# Nanobody mutations at a lactate dehydrogenase surface

The target, lactate dehydrogenase from Mucilaginibacter (possibly one domain of it): MKAIAYNIKPFEKEFLAIANHKKHEITLISNNLTTDTAIFAEGKTAAIITVDDEVSADVMEKLAIAGIKYIVTRSSETGHINKEAAGLFGIKLANIPLTSPQHIQSGDDELQEISNQTIRCLDLWQLNKCVGKACVCAKGCRAVVEDEIKETV

The starting binder, a nanobody: QVQLQESGGGLVQAGGSLRLSCAASGNINGDYLEGWYRQAPGKEREFVAGIYFNGRTIYADSVKGRFTISRDNAKNTVYLQMNSLKPEDTAVYYCAVQYAVTLDSDDDYDYWGQGTQVTVSS

The two are predicted to dock like this:
Amino acid sequence: MKAIAYNIKPFEKEFLAIANHKKHEITLISNNLTTDTAIFAEGKTAAIITVDDEVSADVMEKLAIAGIKYIVTRSSETGHINKEAAGLFGIKLANIPLTSPQHIQSGDDELQEISNQTIRCLDLWQLNKCVGKACVCAKGCRAVVEDEIKETV
Amino acid sequence: QVQLQESGGGLVQAGGSLRLSCAASGNINGDYLEGWYRQAPGKEREFVAGIYFNGRTIYADSVKGRFTISRDNAKNTVYLQMNSLKPEDTAVYYCAVQYAVTLDSDDDYDYWGQGTQVTVSS
Repeated sequence: MKAIAYNIKPFEKEFLAIANHKKHEITLISNNLTTDTAIFAEGKTAAIITVDDEVSADVMEKLAIAGIKYIVTRSSETGHINKEAAGLFGIKLANIPLTSPQHIQSGDDELQEISNQTIRCLDLWQLNKCVGKACVCAKGCRAVVEDEIKETV
Repeated sequence: QVQLQESGGGLVQAGGSLRLSCAASGNINGDYLEGWYRQAPGKEREFVAGIYFNGRTIYADSVKGRFTISRDNAKNTVYLQMNSLKPEDTAVYYCAVQYAVTLDSDDDYDYWGQGTQVTVSS
């Protein structure tokens, strides 16, 4: 799969490379994802972002035009992503639940686990038939949005 | 490896103009964004203007219509023409080249200059 990773710091590159094992064609850029930097997603199928990358409706549209079908955020938070716009453009979403204390012994272990789970999302999406059932993160994001929308007076 | 040297900063009155230059040394190839960021005291660094390897230009909303970015490929130099300057344009201006690189390459993907001060007096 071809992917673009936004907001990658130099020290994060190694962990992502180890997790990927040269499996996916991943392009890196240090810039945040904005309406201005979305052009780097042209020809890519997946975008890898962080909590610092705000994905407004306008950004989501530009990603869809670029050919993006999948977004994974390297965070448990999803408030930076316009989920309604993702649904409108048919873009599937995933987050990274970072709540495995047995796995995280240091900052490096956390970074490696984030990278491992990010690549797992790409693997599942590349298999296509597993994405709807196998990608727990996407359902979690949608469930949160539906609960908030159904909140009434 | 790329090294960046900014010049052209200084003190100017509101409504005035400055032209910043960013001279690059080394090889510049591949997919990249070259441009300018600025940081005012007590604020986060913000994007100002950029030019892609294919010549497409982009601007922050706060500078559209006042600033123009251009590139001289023969000189490996990017220019920021700043017109109709306002006191809120006062900042340190940084030149940057930001590459889109493959994960498995050993290349660095971001290079920054040291900054040049722009001060706009009222």

The site spans helical residues of the target (including K13, L16, A17, N20, D36, I39 and F40), a strand from I26 to I29, and loop residues such as I8, K9, S30 and N31. The binder's CDR3 runs along the strand, while its CDR2 meets D36, I39 and F40. Numbering is sequential along each chain, not by an antibody scheme.

All structures and binding changes here are computational predictions, not observations. Each candidate is made from, and compared with, the best design so far: the incumbent.

## Y109P

The binder's Y109 packs against the target's I8, I29 and S30 and hydrogen-bonds to the backbone of I8 and K9. Can proline stand in?

Prediction: The candidate is predicted to bind worse and is dropped. It has no reliable pose, so explanation is tentative: proline may reach too little of this patch or constrain CDR3 awkwardly.

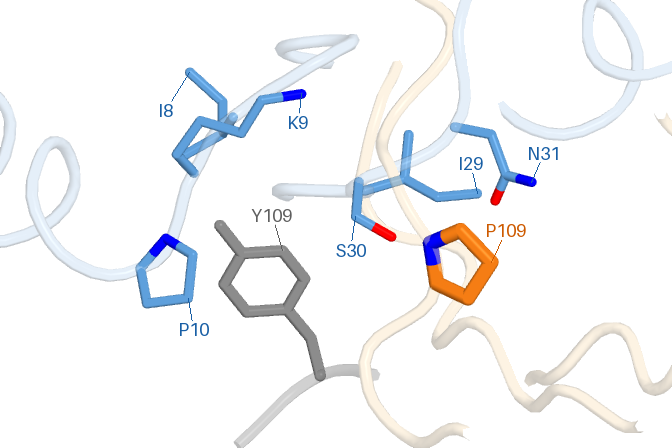
Y109P laid onto the earlier pose near target I8, K9, I29 and S30, with the old side chain gray, the new one orange and target residues blue. Each close-up shows one of several predicted models, with close polar atoms joined by dashes; a bond that most other predictions lack is treated as absent in the text.

## Y99W

The binder's Y99 only grazes the target's L28 and I29. What does a larger ring do here?

Prediction: The mutation is computed to be unfavorable, and Y99 stays. No trustworthy pose emerges, though tryptophan's bulk might disturb the loop.

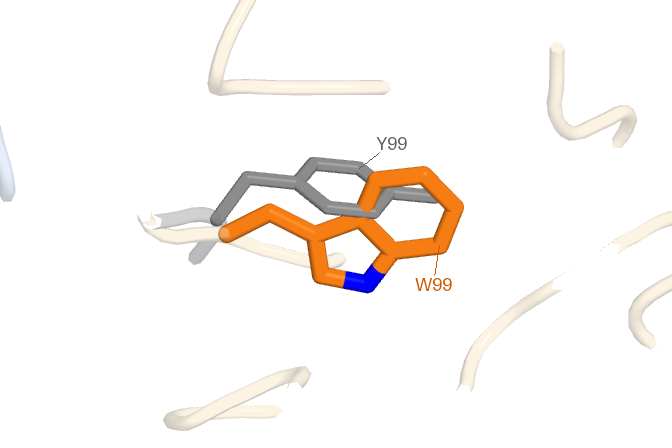
Y99W, with no target residue near enough to draw.

## S105I

The binder's S105 hydrogen-bonds through its backbone to the target's K13. Does its side chain matter?

Prediction: Predicted affinity falls, so serine remains. The pose is uncertain; perhaps branched isoleucine suits this stretch of loop less than a small polar residue.

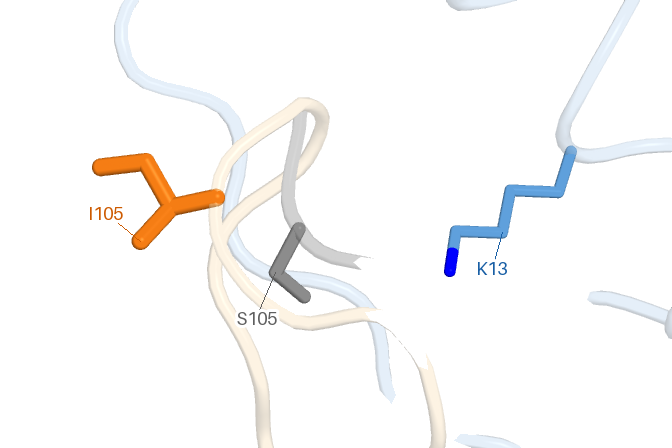
S105I beside target K13.

## Y109L

The binder's Y109 still lies against target I8, I29 and S30, with hydrogen bonds to the I8 and K9 backbone. How does leucine compare?

Prediction: Predicted affinity rises sharply, and this candidate becomes the incumbent. L109 gives up those hydrogen bonds and packs on I8, L28 and I29. Elsewhere, binder L103 gains contact with target K13, and binder Y52 loses its hydrogen bond to the target's D36 backbone. Leucine probably fits this aliphatic patch better than tyrosine, without proline's backbone constraint.

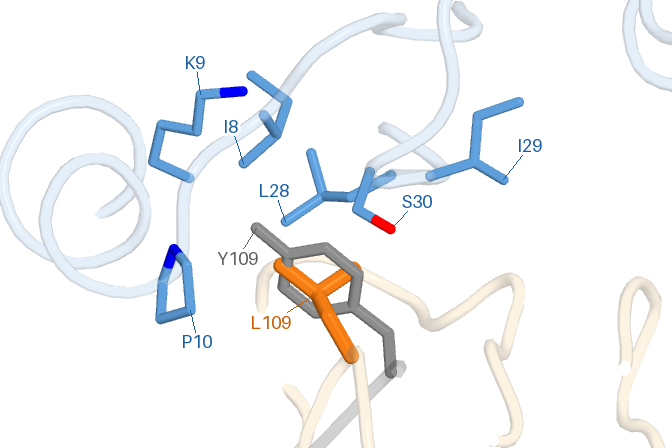
Y109L among target I8, L28 and I29.

## L103P

The binder's L103 packs against target K13, L16, A17, N20, I26 and L28, and forms a backbone-to-backbone hydrogen bond with I26. What happens with proline?

Prediction: The predicted effect is negative, and leucine is kept. P103 loses K13, N20 and the hydrogen bond, although binder D104 gains contact with target K22. Proline has no backbone NH to donate and fills less space, which likely explains the result.

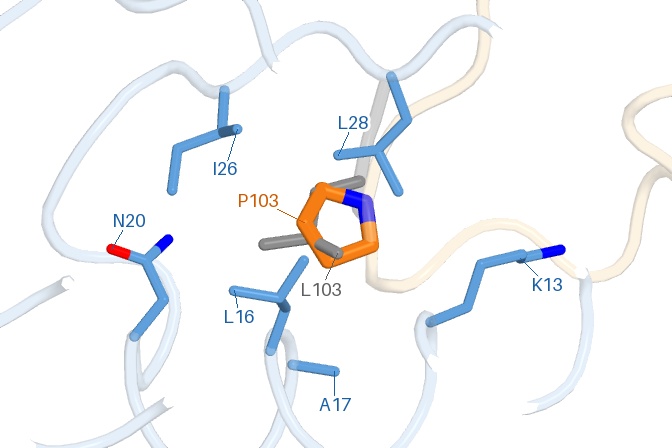
L103P near target L16, A17, I26 and L28.

## D104A

The binder's D104 just brushes target N20 and K22. Is alanine enough?

Prediction: The mutation is predicted to be damaging and is not carried forward. A104 makes no steady target contact. The contacts explain little, but aspartate may offer a loose attraction to K22.

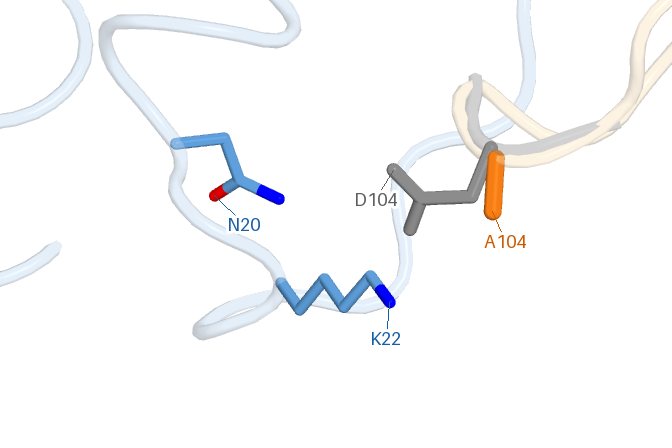
D104A near target N20 and K22.

## L103E

The binder's L103 bridges the target's helix, around L16, and its strand, at I26 and L28. How does glutamate fare there?

Prediction: The candidate is predicted to bind far worse, leaving the incumbent in place. No dependable pose is found. Burying a charge among these nonpolar residues is probably costly, even with K13 nearby.

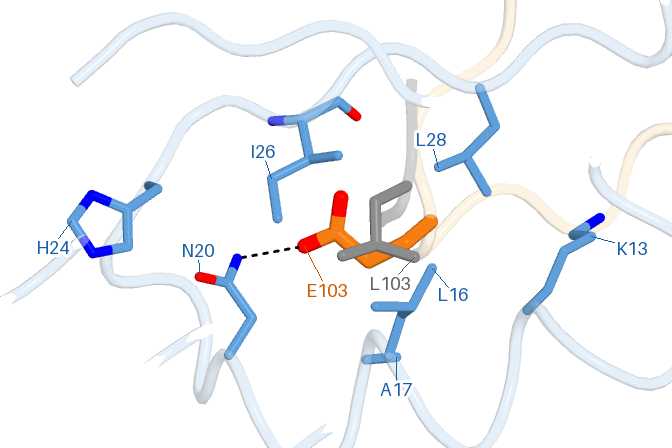
L103E near target K13, L16, I26 and L28.

## Y52F

In the incumbent, the binder's Y52 packs on target D36 and T37. What follows from removing its hydroxyl?

Prediction: The mutation is predicted to be advantageous and joins the incumbent. F52 keeps both contacts and adds I39 and F40. Binder Q98 gains packing on target N31, while binder S105 loses its bond to K13. With the hydroxyl's hydrogen bond already gone, a plain ring presumably settles more easily against the hydrophobic helix face.

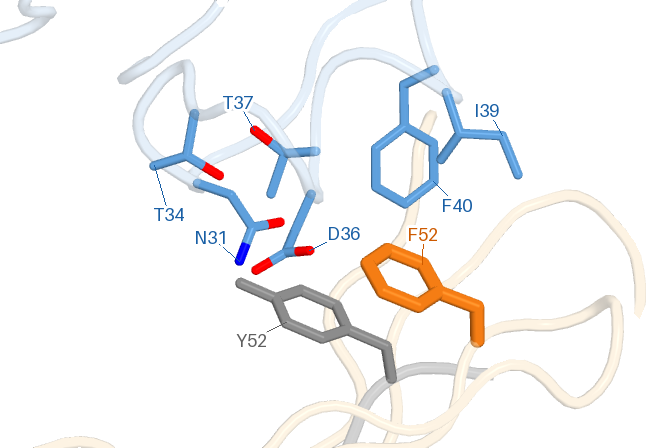
Y52F beside target D36, T37, I39 and F40.

## Q98L

The binder's Q98 hydrogen-bonds to target S30 and N31 and packs on N31. Can leucine do the job?

Prediction: The change is computed to be unfavorable, so glutamine stays. L98 preserves the packing but neither hydrogen bond, suggesting that this polar loop needs a polar partner.

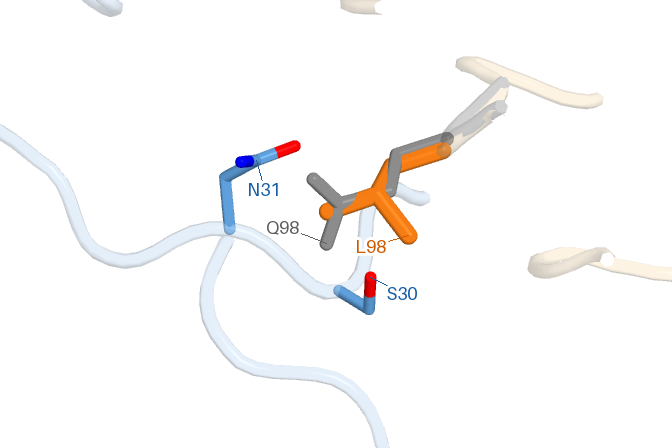
Q98L beside target S30 and N31.

## D107L

The binder's D107 makes a backbone hydrogen bond to target K13. What if its side chain turns hydrophobic?

Prediction: The mutation is predicted to be tolerated, with essentially no change, and the incumbent keeps D107. L107 makes the same bond, so the side chain seems to contribute little.

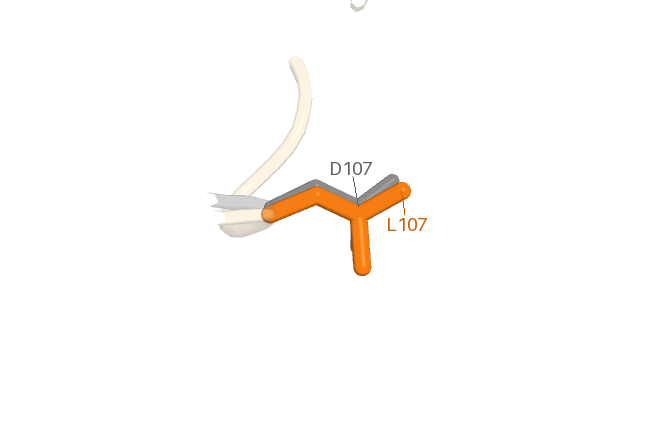
D107L, with no target residue within drawing range.

## Y99F and D110E

The binder's Y99 lies at the fringe of target L28 and I29, and its D110 hydrogen-bonds to target S30. What do two conservative mutations do together?

Prediction: The pair is predicted to bind better, and both enter the incumbent. F99 still only grazes the strand, and E110 keeps the S30 bond. Binder L33 gains packing on target F40, while binder Q98 loses its bond to S30. A subtle repositioning may be responsible, but neither mutation can be credited alone.

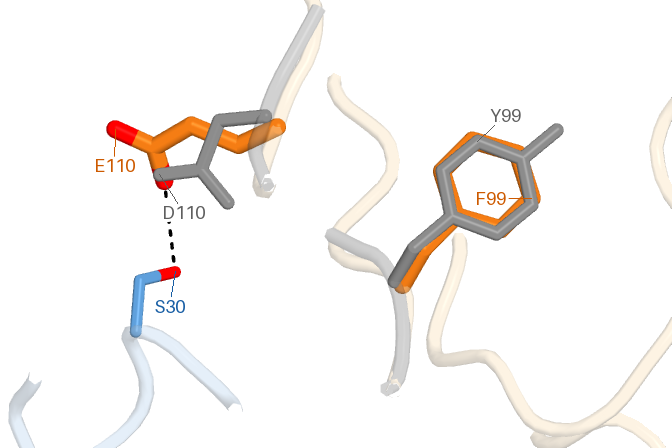
Y99F and D110E, with target S30.

## L103R and D104G

The binder's L103 is lodged between the target's helix and strand, while its D104 lightly touches target A17 and K22. How do arginine and glycine compare?

Prediction: Predicted affinity falls steeply, and neither is kept. R103 retains only the backbone bond to I26, G104 has no steady contact, and binder L109 loses target I29. Lost hydrophobic packing is a plausible cause, but both positions changed, so the blame cannot be divided.

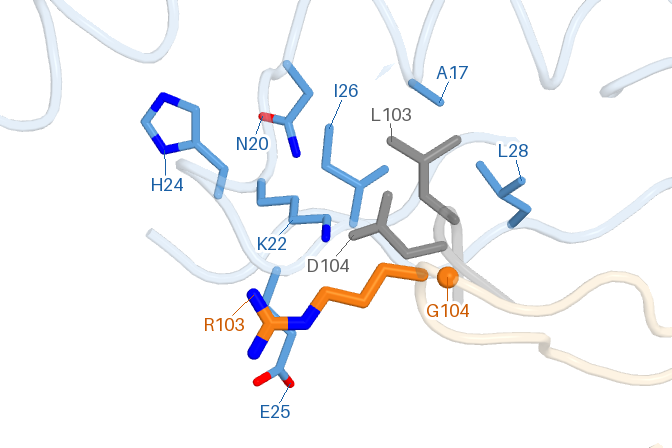
L103R and D104G near target A17, N20, K22, I26 and L28.

## L33S

The binder's L33, in CDR1, packs on target F40. Will a small polar residue serve?

Prediction: The predicted effect is strongly negative, and L33 remains. S33 merely skims N31. Binder F52 and F53 lose target I39, and Q98 loses its packing on N31, though S105 regains its K13 bond. Leucine apparently supports a whole hydrophobic cluster.

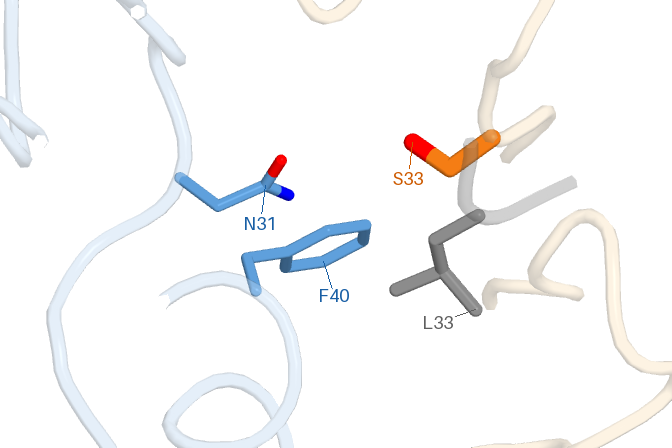
L33S near target N31 and F40.

## D31F

The binder's D31 also packs on target F40. What about setting an aromatic ring beside that one?

Prediction: The mutation is computed to be highly unfavorable and is discarded. F31 finds no steady contact. Binder Y32 now packs on target I29 and bonds to the S30 and N31 backbone, but binder L33 loses F40, and F52 loses I39 and F40. The bulky ring seems to rearrange CDR1 at the cluster's expense.

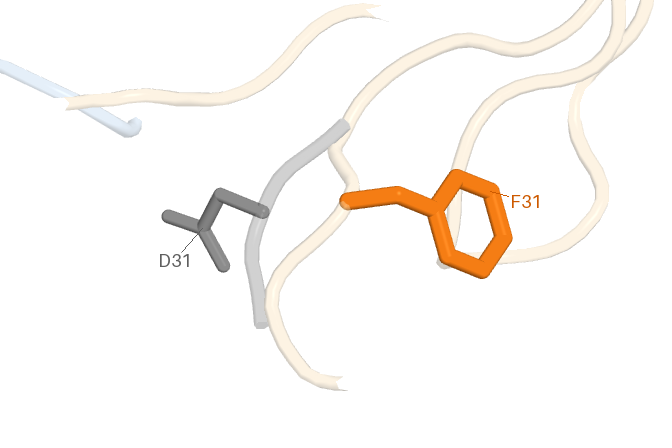
D31F, with the old binder laid onto the new pose and no target residue near enough to draw.

## I58E

The binder's I58 rests against target D36. How does glutamate behave there?

Prediction: The candidate is predicted to bind worse, so I58 stays. E58 still packs on D36, but brings two negative charges close together, and they probably repel.

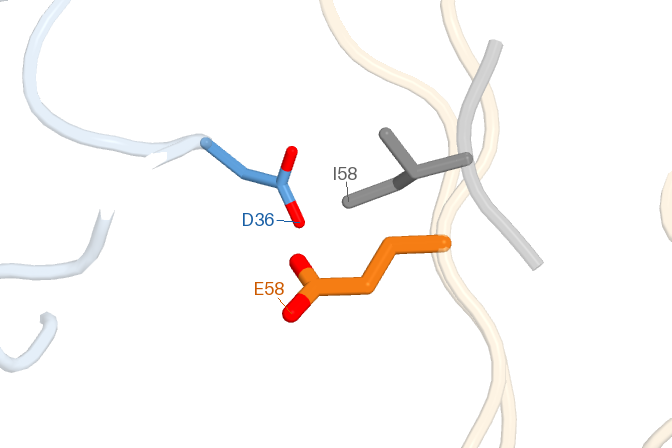
I58E beside target D36.

## V101M

The binder's V101 pairs with target L28 through a backbone-to-backbone hydrogen bond. What does a longer side chain change?

Prediction: The mutation is predicted to be severely damaging, and valine is retained. The bond survives, but the pose shifts: binder L33 loses target F40, and binder L109 loses I29. Compact, strand-favoring valine likely positions the loop in a way methionine cannot.

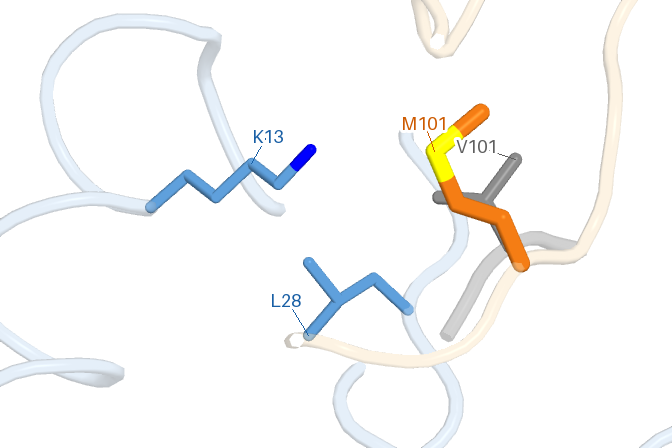
V101M near target K13 and L28.

## What this target wants

The best design carries Y52F, Y99F, Y109L and D110E. It has a confidently modelled interface and is predicted to bind far better than the start.

Its sequence: QVQLQESGGGLVQAGGSLRLSCAASGNINGDYLEGWYRQAPGKEREFVAGIFFNGRTIYADSVKGRFTISRDNAKNTVYLQMNSLKPEDTAVYYCAVQFAVTLDSDDDLEYWGQGTQVTVSS

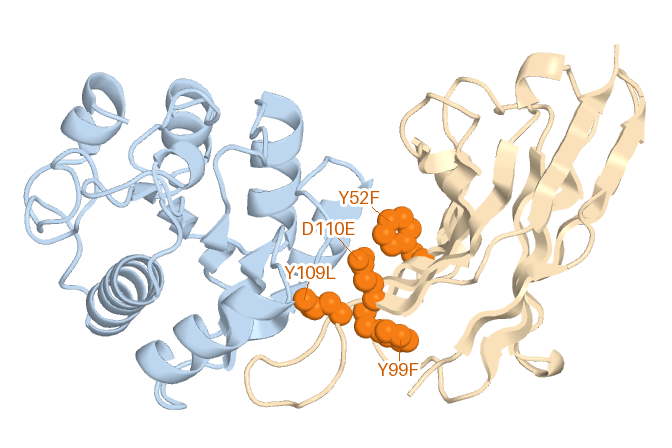
The final complex, with the target pale blue, the binder pale orange and side chains that differ from the start as orange spheres.

Along the target's strand, the predictions favor aliphatic binder residues: L103 between helix and strand, L109 against I8, L28 and I29, and compact V101. Backbone bonds from V101 and L103 to target L28 and I26 complete this anchor.

At the target's I39 and F40, they favor a hydrophobic cluster of binder L33, F52, F53 and A100, with D31 at its edge. Polar target residues suit polar partners: binder Q98 for N31, E110 for S30, and R56, which forms a salt bridge with D36. Aspartate is preferred at binder position 104, while 107 accepts aspartate or leucine.

The predictions argue against charge at binder position 103, proline at 103 or 109, an acid facing target D36, serine at 33, and the bulkier side chains tried at 31, 99, 101 and 105.